# Binder variants against mimivirus protein L54

The target is uncharacterized protein L54 from Acanthamoeba polyphaga mimivirus.

Target sequence: MAKYYLIHGVVEDKPEKIVKILSDGYLFASSYSTQQGFSGIPLDYVYFSRLGDVNVFMGGFKFILSTKILYKRSFRYALNWVGSDINRTTKINYRYDNVDKVLDEINTHITNGTYSLSPSIDTLHEIILKKKVNLHRYLVAVSDGNYLTPEITDYLKTNYPNVKILTEIPSSADKLSEILEK

Starting minibinder sequence: MSELVRNAAKLLIEAARSGNYAEVREDMYELIDFSEDDGLTPGDIKAVGSALNFYAEHFAESEETREALRSVARDLFRYYERKSR

Predicted structure:
């Protein structure tokens, strides 16, 4: 099976907002919390992209999660950008469905080069999880782009000691796995 | 017992057998919190608790595993009772 990681970029990622999210211990969907900063349309899901074949540039600060959560609760996915149209997604229940096959389908779609005009758009696969995601259970790394302050790093070292702090997003899931194994 | 109930119980039992007792409790909380989205009725949650008690009584390898599963089962039954009122 190809390695897979979930990535979430924070909209309006000021340091105090990042620390608030970390102190809450959850990523909340915007309809359940104001921590995500999306004020136009409340959404019931937390949105994730795949770490790997497409560099996701949604904001500077990023949470990187393991796929364990997909084997413990239902999720929805689409092979293209979802936005607010939940009807474009397929619901996967790990108790009935083959999660490995879904992840393989996503990986195959990217590696077959089904790009039309823009790799970032055509390969922007979304996995969405309802309501909230537990960071203490599922967070494996963060990557800040340009926003990694001492306030954030000190908080992580104290409260999330097993989470890797990255200066850049690895180019592939295999590279991230190598970093996490060290 | 339905396949949904069996697979939910199996996840909890496997965590307990590995000695990850804190993980068992976190799995329980997520099972409860997301049961509706996962298609588990309160009756299904009760059935999961019954499966854990059966395993604890007949197959648990240690007192720690037995008590961890019984504690989780008790909380699953309390959830069922709350939702049944």
């Amino acid at each position: 099976m190809a390695k897979y990681y979930l990535i979430h970029g924070v909209v309006e990622d000021k340091p105090e907002k990042i620390v608030k999210i970390l102190s809450d211990g959850y990523l909340f969907a915007s309809s359940y919390s104001t921590q995500q900063g999306f004020s136009g349309i409340p959404l019931d899901y937390v949105y994730f992209s795949r770490l790997g074949d497409v560099n996701v540039f949604m904001g500077g600060f990023k949470f990187i999660l393991s796929t364990k959560i997909l084997y413990k609760r239902s999720f929805r996915y689409a092979l293209n950008w979802v936005g607010s149209d939940i009807n474009r997604t397929t619901k996967i229940n790990y108790r009935y469905d083959n999660v490995d096959k879904v992840l393989d389908e996503i990986n195959t779609h990217i590696t077959n080069g089904t790009y039309s005009l823009s790799p970032s758009i055509d390969t922007l696969h979304e996995i969405i999880l309802k309501k909230k995601v537990n960071l203490h259970r599922y967070l494996v790394a963060v990557s800040d782009g340009n926003y990694l302050t001492p306030e954030i790093t000190d908080y992580l070292k104290t409260n999330y000691p097993n989470v890797k702090i990255l200066t850049e997003i690895p180019s592939s899931a295999d590279k991230l796995s190598e970093i996490l194994e060290k | 017992m339905s396949e949904l109930v069996r697979n939910a119980a199996k996840l909890l039992i496997e965590a307990a057998r590995s000695g990850n007792y804190a993980e068992v409790r976190e799995d329980m909380y997520e099972l409860i919190d997301f049961s509706e989205d996962d298609g588990l009725t309160p009756g299904d949650i009760k059935a999961v608790g019954s499966a854990l008690n059966f395993y604890a009584e007949h197959f648990a390898e240690s007192e720690e595993t037995r008590e961890a599963l019984r504690s989780v089962a008790r909380d699953l039954f309390r959830y069922y009772e709350r939702k049944s009122r």

All structures and binding outcomes described here are computed predictions, not measurements.

## Variant 1: L4W

What happens when binder L4, in helix 1, becomes tryptophan?

Result: The variant underperforms the starting design in silico. W4 lies against target R95 and Y96, as leucine does, and adds a hydrogen bond to Y96. Elsewhere, binder D33 loses its salt bridge to target K132, and binder D37 switches from target K91 to K130. The larger ring may shift the interface at a net cost. The start remains the working design.

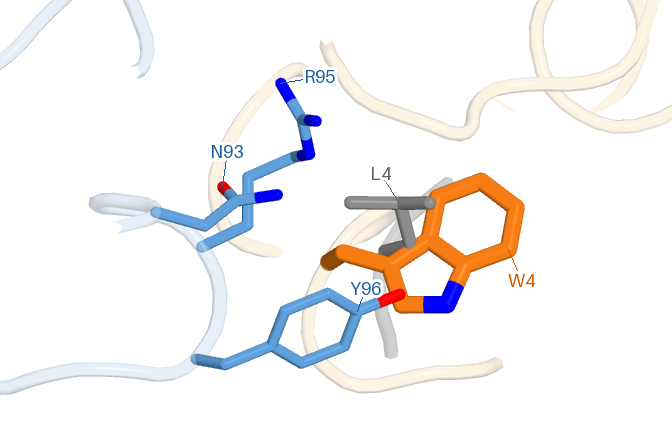
L4W beside target N93, R95 and Y96, with the old side chain gray, the new one orange and target residues blue. The close-ups each come from a single predicted structure, whose polar contacts are dashed; some don't hold up in repeat predictions, and the text doesn't count them.

## Variant 2: E3W + E23Q

How does the binder fare with tryptophan at position 3 in helix 1 and glutamine at 23 in helix 2?

Result: Computed binding goes down sharply, and no reliable pose emerges. Binder E3 only grazes target R95, whereas E23 forms salt bridges with target K72 and R137. Neutralizing E23 is the likelier cause, although neither substitution is tested alone.

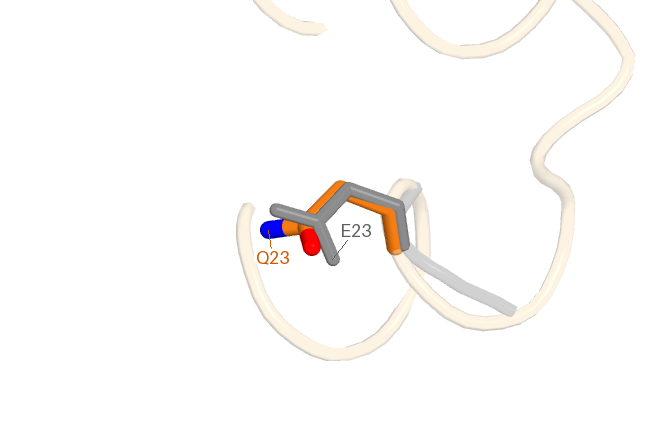
E23Q, with the old binder laid onto the new pose and no target residue close enough to draw.

## Variant 3: D38W

What does tryptophan do in place of binder D38 in helix 2?

Result: The substitution is computed to be strongly unfavorable. D38 hydrogen-bonds to target S74 and pairs with target R95, while its backbone bonds to target N93. With tryptophan, the binder cannot be placed with confidence, suggesting that this polar site suits a small acid.

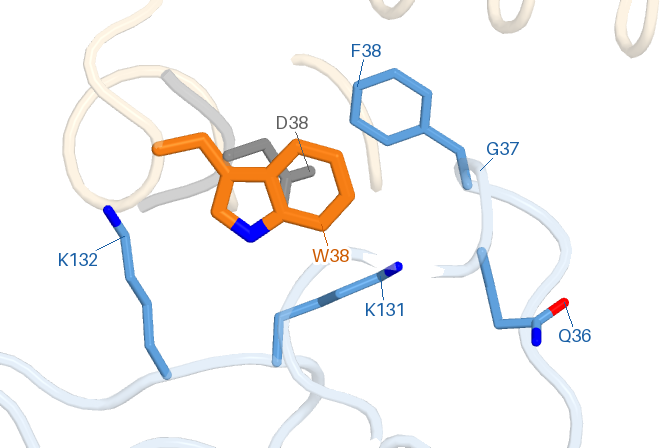
D38W near target Q36, G37, F38, K131 and K132, with the old binder laid onto the new pose.

## Variant 4: D27Q

What follows when binder D27, in helix 2, becomes a neutral glutamine?

Result: Computed binding is about level, and the working design stays. The salt bridges from D27 to target K72 and R137 disappear, and Q27 finds no lasting partner. The binder also adopts a different pose, so the tie says little about the value of those bridges in the original one.

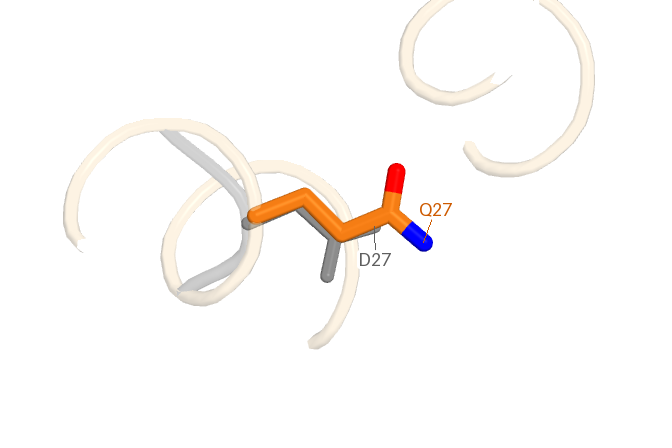
D27Q, with the old binder superimposed on the new pose and no target residue near enough to show.

## Variant 5: A8I + S84Y

What is the effect of enlarging binder A8 in helix 1 and S84 in helix 4?

Result: The pair comes out behind in the prediction, with an uncertain pose. A8 just brushes target R95, and S84 has no consistent target contact. Isoleucine might crowd the arginine, but these sparse contacts do not explain the loss.

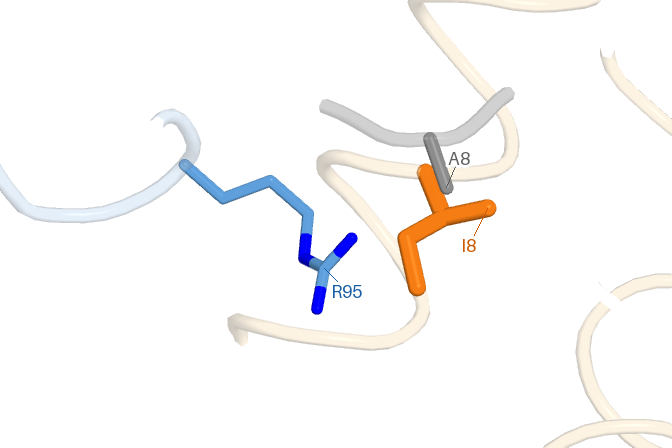
A8I beside target R95.

## Variant 6: L40W

How does tryptophan compare with leucine at binder loop position 40?

Result: The two perform about equally in silico, and the substitution is not kept. W40 rests against target R95, which leucine scarcely reaches, but binder N7 loses its packing and hydrogen bond with that residue. Gains and losses may cancel.

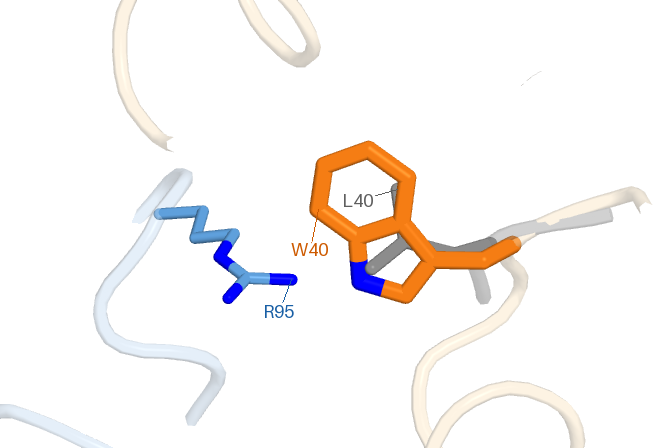
L40W beside target R95.

## Variant 7: E26D + D37Q

What happens when binder helix 2 has one acid shortened and another replaced by an amide?

Result: Computed binding goes down, and the pose becomes uncertain. In the working design, E26 lies against target R137, and D37 meets target K91 through a salt bridge and a backbone hydrogen bond. Reduced reach, lost charge or both could be responsible.

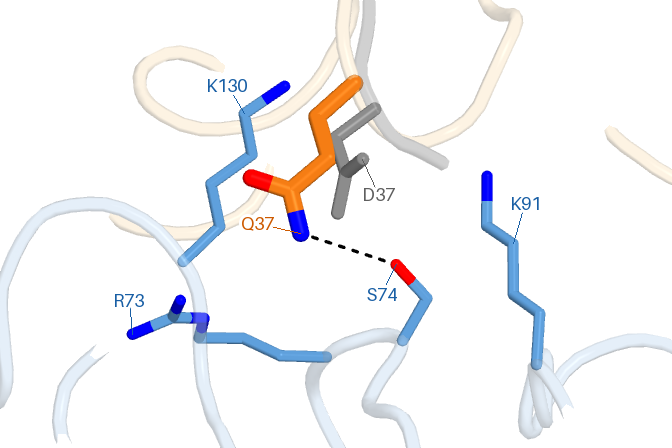
D37Q with target R73, S74, K91 and K130.

## Variant 8: E26K + D38G

How do lysine at 26 and glycine at 38 affect binder helix 2?

Result: This variant falls far behind in the prediction and has no dependable pose. Lysine puts a positive charge where E26 touches target R137, while glycine removes the carboxylate that engages target S74 and R95. Either could plausibly disrupt binding to this basic surface.

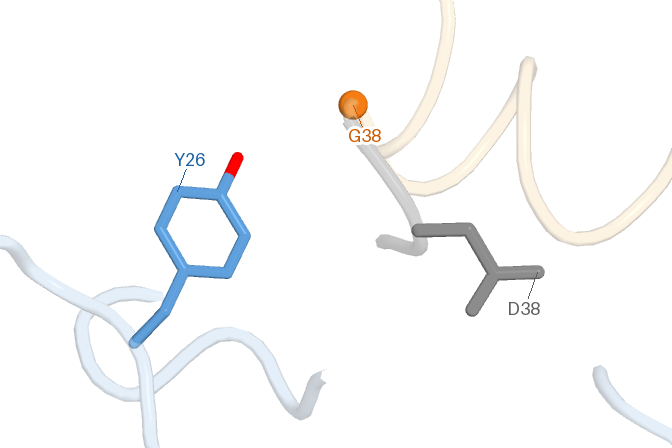
D38G near target Y26, with the old binder laid onto the new pose.

## Variant 9: L4D + D33E

What comes of placing an acid at binder position 4 in helix 1 and lengthening the acid at 33 in helix 2?

Result: Computed binding goes up sharply, and this becomes the working design. D4 keeps leucine's contacts with target R95 and Y96, adding a salt bridge to the first and a hydrogen bond to the second. E33 preserves the bridge that D33 makes to target K132. The new charge pair is an appealing explanation, but this comparison cannot divide the credit between the substitutions.

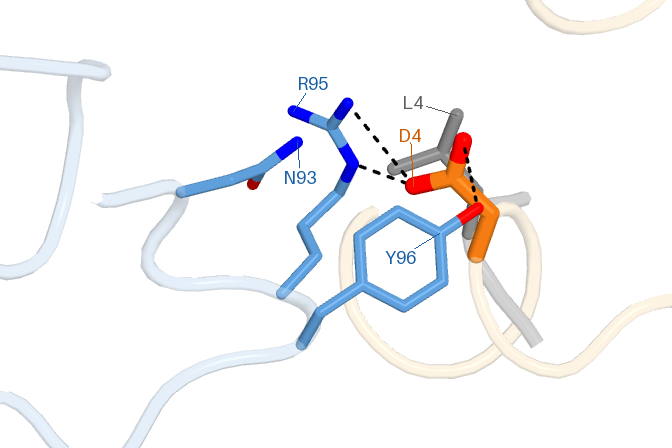
L4D with target N93, R95 and Y96.

## Variant 10: L31D + D38W

How does the working design respond to aspartate at 31 and tryptophan at 38, both in helix 2?

Result: The variant underperforms heavily in silico, without a reliable pose. Binder L31 makes only slight contact with target Y94, whereas D38 bonds to target S74, N93 and R95. D38W is very unfavorable alone in variant 3 and may suffice here, leaving the effect of L31D unknown.

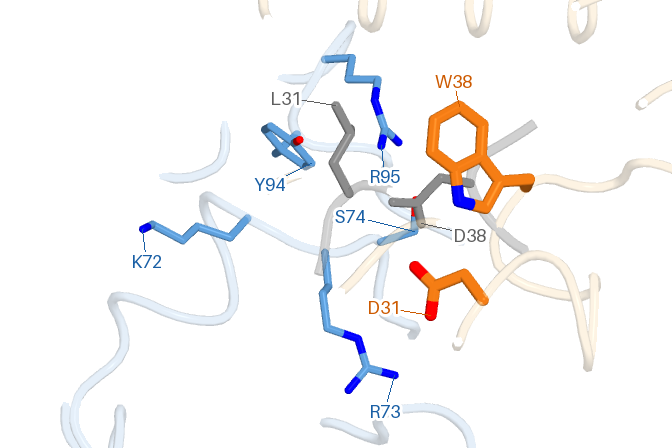
L31D + D38W with target K72, R73, S74, Y94 and R95.

## Variant 11: L31E + F34Y

What do glutamate at 31 and tyrosine at 34 do in binder helix 2?

Result: Together they are computed to be highly unfavorable, and the binder's placement is uncertain. L31 grazes target Y94, and F34 sits against target R73, K131 and K132. A charge or hydroxyl may be costly where nonpolar groups are partly shielded from water, but neither substitution is isolated.

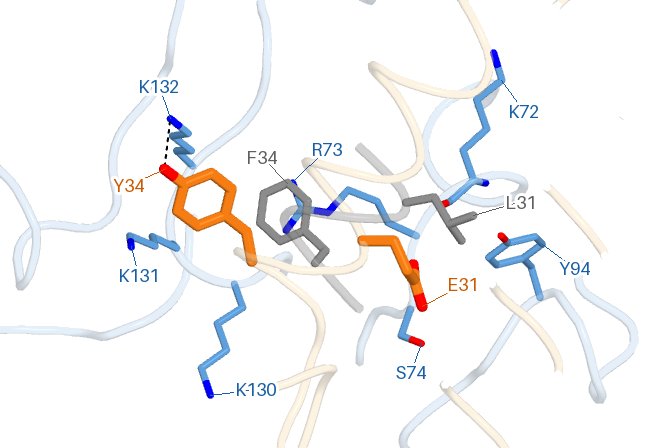
L31E + F34Y with target K72, R73, S74, Y94, K130, K131 and K132.

## Variant 12: E26L

What changes when binder E26, in helix 2, becomes leucine?

Result: The prediction is essentially a tie, so the working design keeps E26. Both side chains lie against target R137, which suggests that this contact does not need a negative charge.

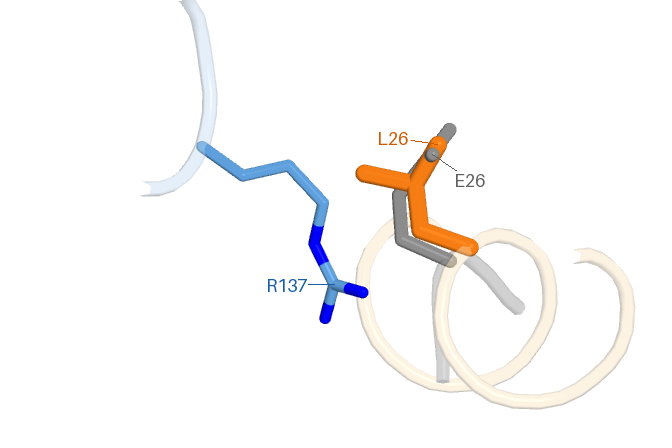
E26L beside target R137.

## Variant 13: E26Y

What changes when the same binder position takes tyrosine?

Result: The variant outperforms the working design in silico and replaces it. Y26 contacts target R137, as glutamate does, and binder L11 gains contact with target R95, although binder D4 loses its hydrogen bond to target Y96. An aromatic ring can stack against arginine's flat, charged end, which may explain why tyrosine helps where leucine does not.

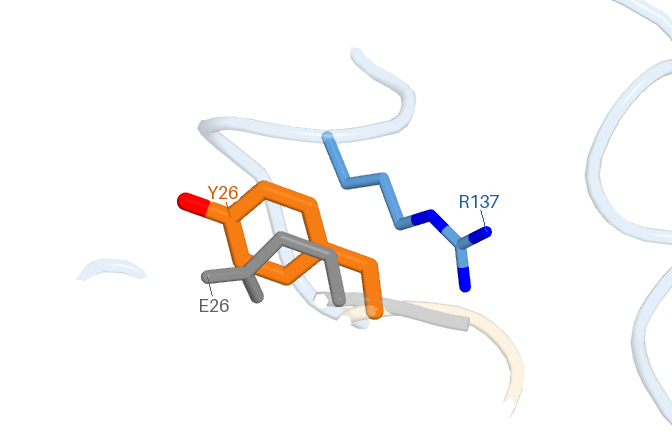
E26Y beside target R137.

## Variant 14: E30L

How does leucine fare in place of binder E30 in helix 2?

Result: Computed binding drops steeply, with no trustworthy pose. E30 nestles against target R73, R137 and Y138, forming a salt bridge with R137 and a hydrogen bond with Y138. Leucine can make neither polar interaction, which probably accounts for the loss.

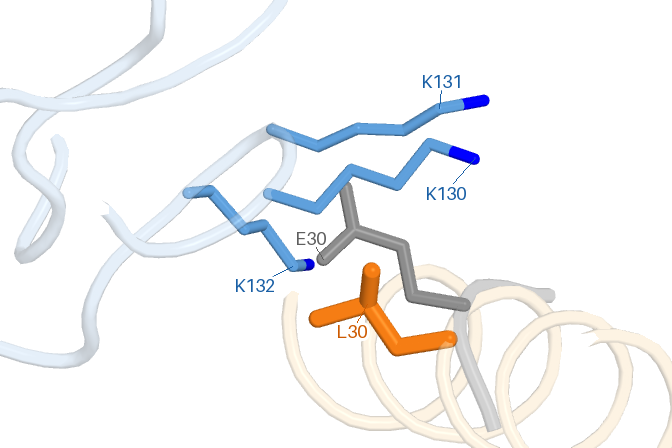
E30L near target K130, K131 and K132, with the old binder superimposed on the new pose.

## Variant 15: D4T + D27I

What happens with threonine at binder position 4 in helix 1 and isoleucine at 27 in helix 2?

Result: The pair comes out far behind in the prediction, and its pose is unresolved. D4 pairs with target R95, and D27 with target K72 and R137. Neither replacement is charged, so both helices probably lose an attachment. Given the tie for D27Q, lost charge at 27 cannot be assumed to be the cause alone.

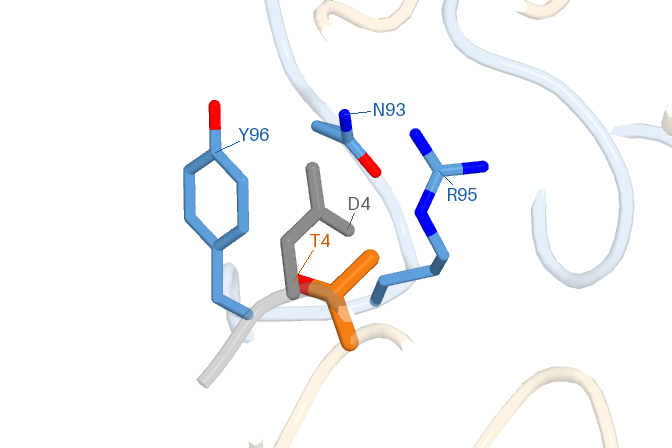
D4T with target N93, R95 and Y96.

## Variant 16: A15V

What is the effect of valine in place of binder A15 in helix 1?

Result: The substitution is computed to be favorable and joins the working design. Alanine has no persistent target contact, while valine just reaches target K72. So light a touch hardly explains the gain; improved packing within the binder is one possibility.

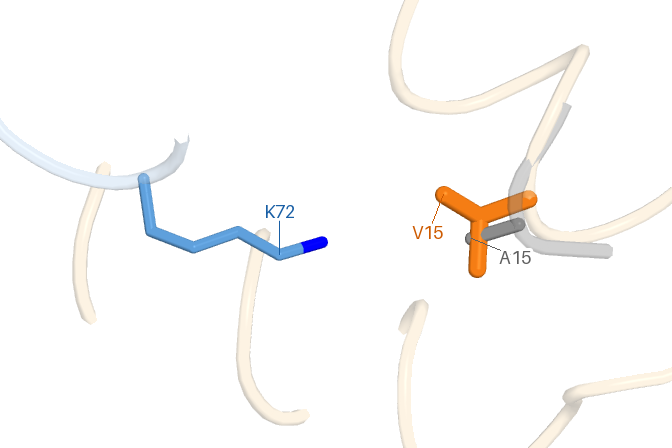
A15V beside target K72.

## Variant 17: E30F

How does an aromatic ring fare at binder position 30 in helix 2?

Result: Phenylalanine underperforms by a wide margin in silico, leaving the pose in doubt. Like leucine, it cannot reproduce glutamate's salt bridge to target R137 or hydrogen bond to target Y138. Both results suggest that nonpolar bulk cannot replace the carboxylate here.

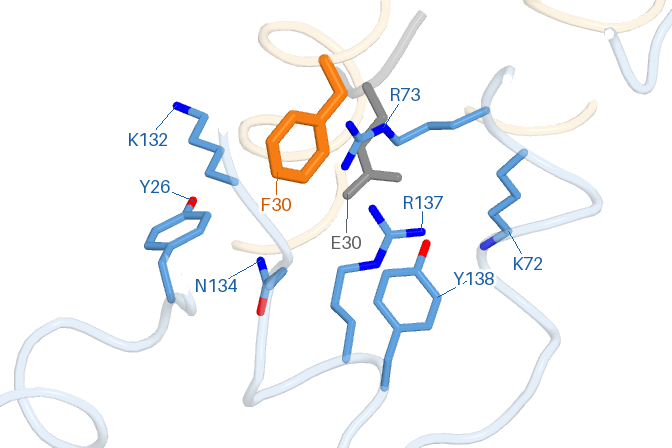
E30F with target Y26, K72, R73, K132, N134, R137 and Y138.

## Variant 18: Y26E + E33D

What follows when positions 26 and 33 in binder helix 2 return to their starting residues?

Result: Computed binding goes down, so Y26 and E33 stay. E26 still touches target R137 and adds a backbone hydrogen bond to it, and D33 still pairs with target K132, but binder E30 loses its packing against R137. Variant 13 points to the missing tyrosine as a likely cause, though E33D may contribute.

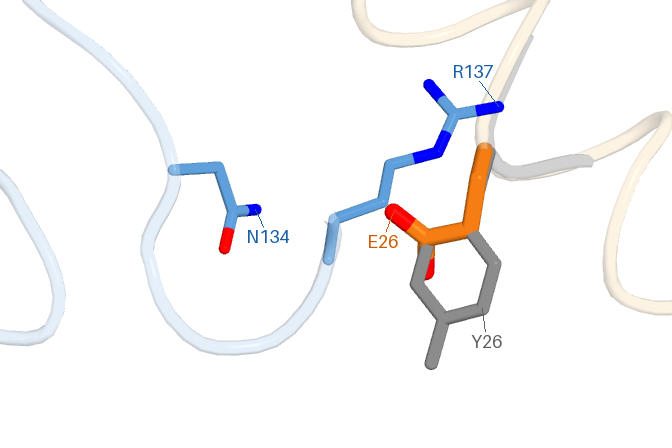
Y26E with target N134 and R137.

## The overall best design

Variant 16, carrying L4D + A15V + E26Y + D33E, ranks highest. It comes out far ahead of the start in the prediction, and its interface is modelled with confidence.

Final sequence: MSEDVRNAAKLLIEVARSGNYAEVRYDMYELIEFSEDDGLTPGDIKAVGSALNFYAEHFAESEETREALRSVARDLFRYYERKSR

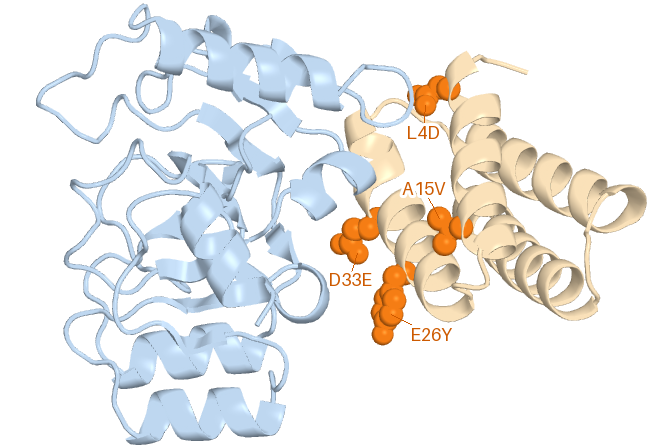
The whole final complex, with the target pale blue, the binder pale orange and side chains that differ from the start as orange spheres.

## What this target wants from a binder

The predictions favor an acidic binder face against this lysine- and arginine-rich site. The clearest preferences lie in helix 2: glutamate at 30 for target R137 and Y138, and aspartate at 38 for target S74, K91 and R95. Around them, binder E23 and D27 pair with target K72 and R137, E33 with target K132, and D37 with target K131. Evidence for each of these surrounding acids is weaker, and D27Q ties in another pose.

In helix 1, the favored design has aspartate at 4 facing target R95, a substitution introduced together with D33E. Binder N7 hydrogen-bonds to the backbone of target R95, and binder L11 rests on target Y94 and R95. The predictions also favor valine at binder position 15 and, in helix 2, tyrosine at 26 against target R137. Binder F34 supplies nonpolar contact with target R73 and K131.

The predictions argue against hydrophobic replacements for binder E30 and tryptophan at 4 or 38. Less specifically, they disfavor removing several interface acids at once or making L31 and F34 more polar together.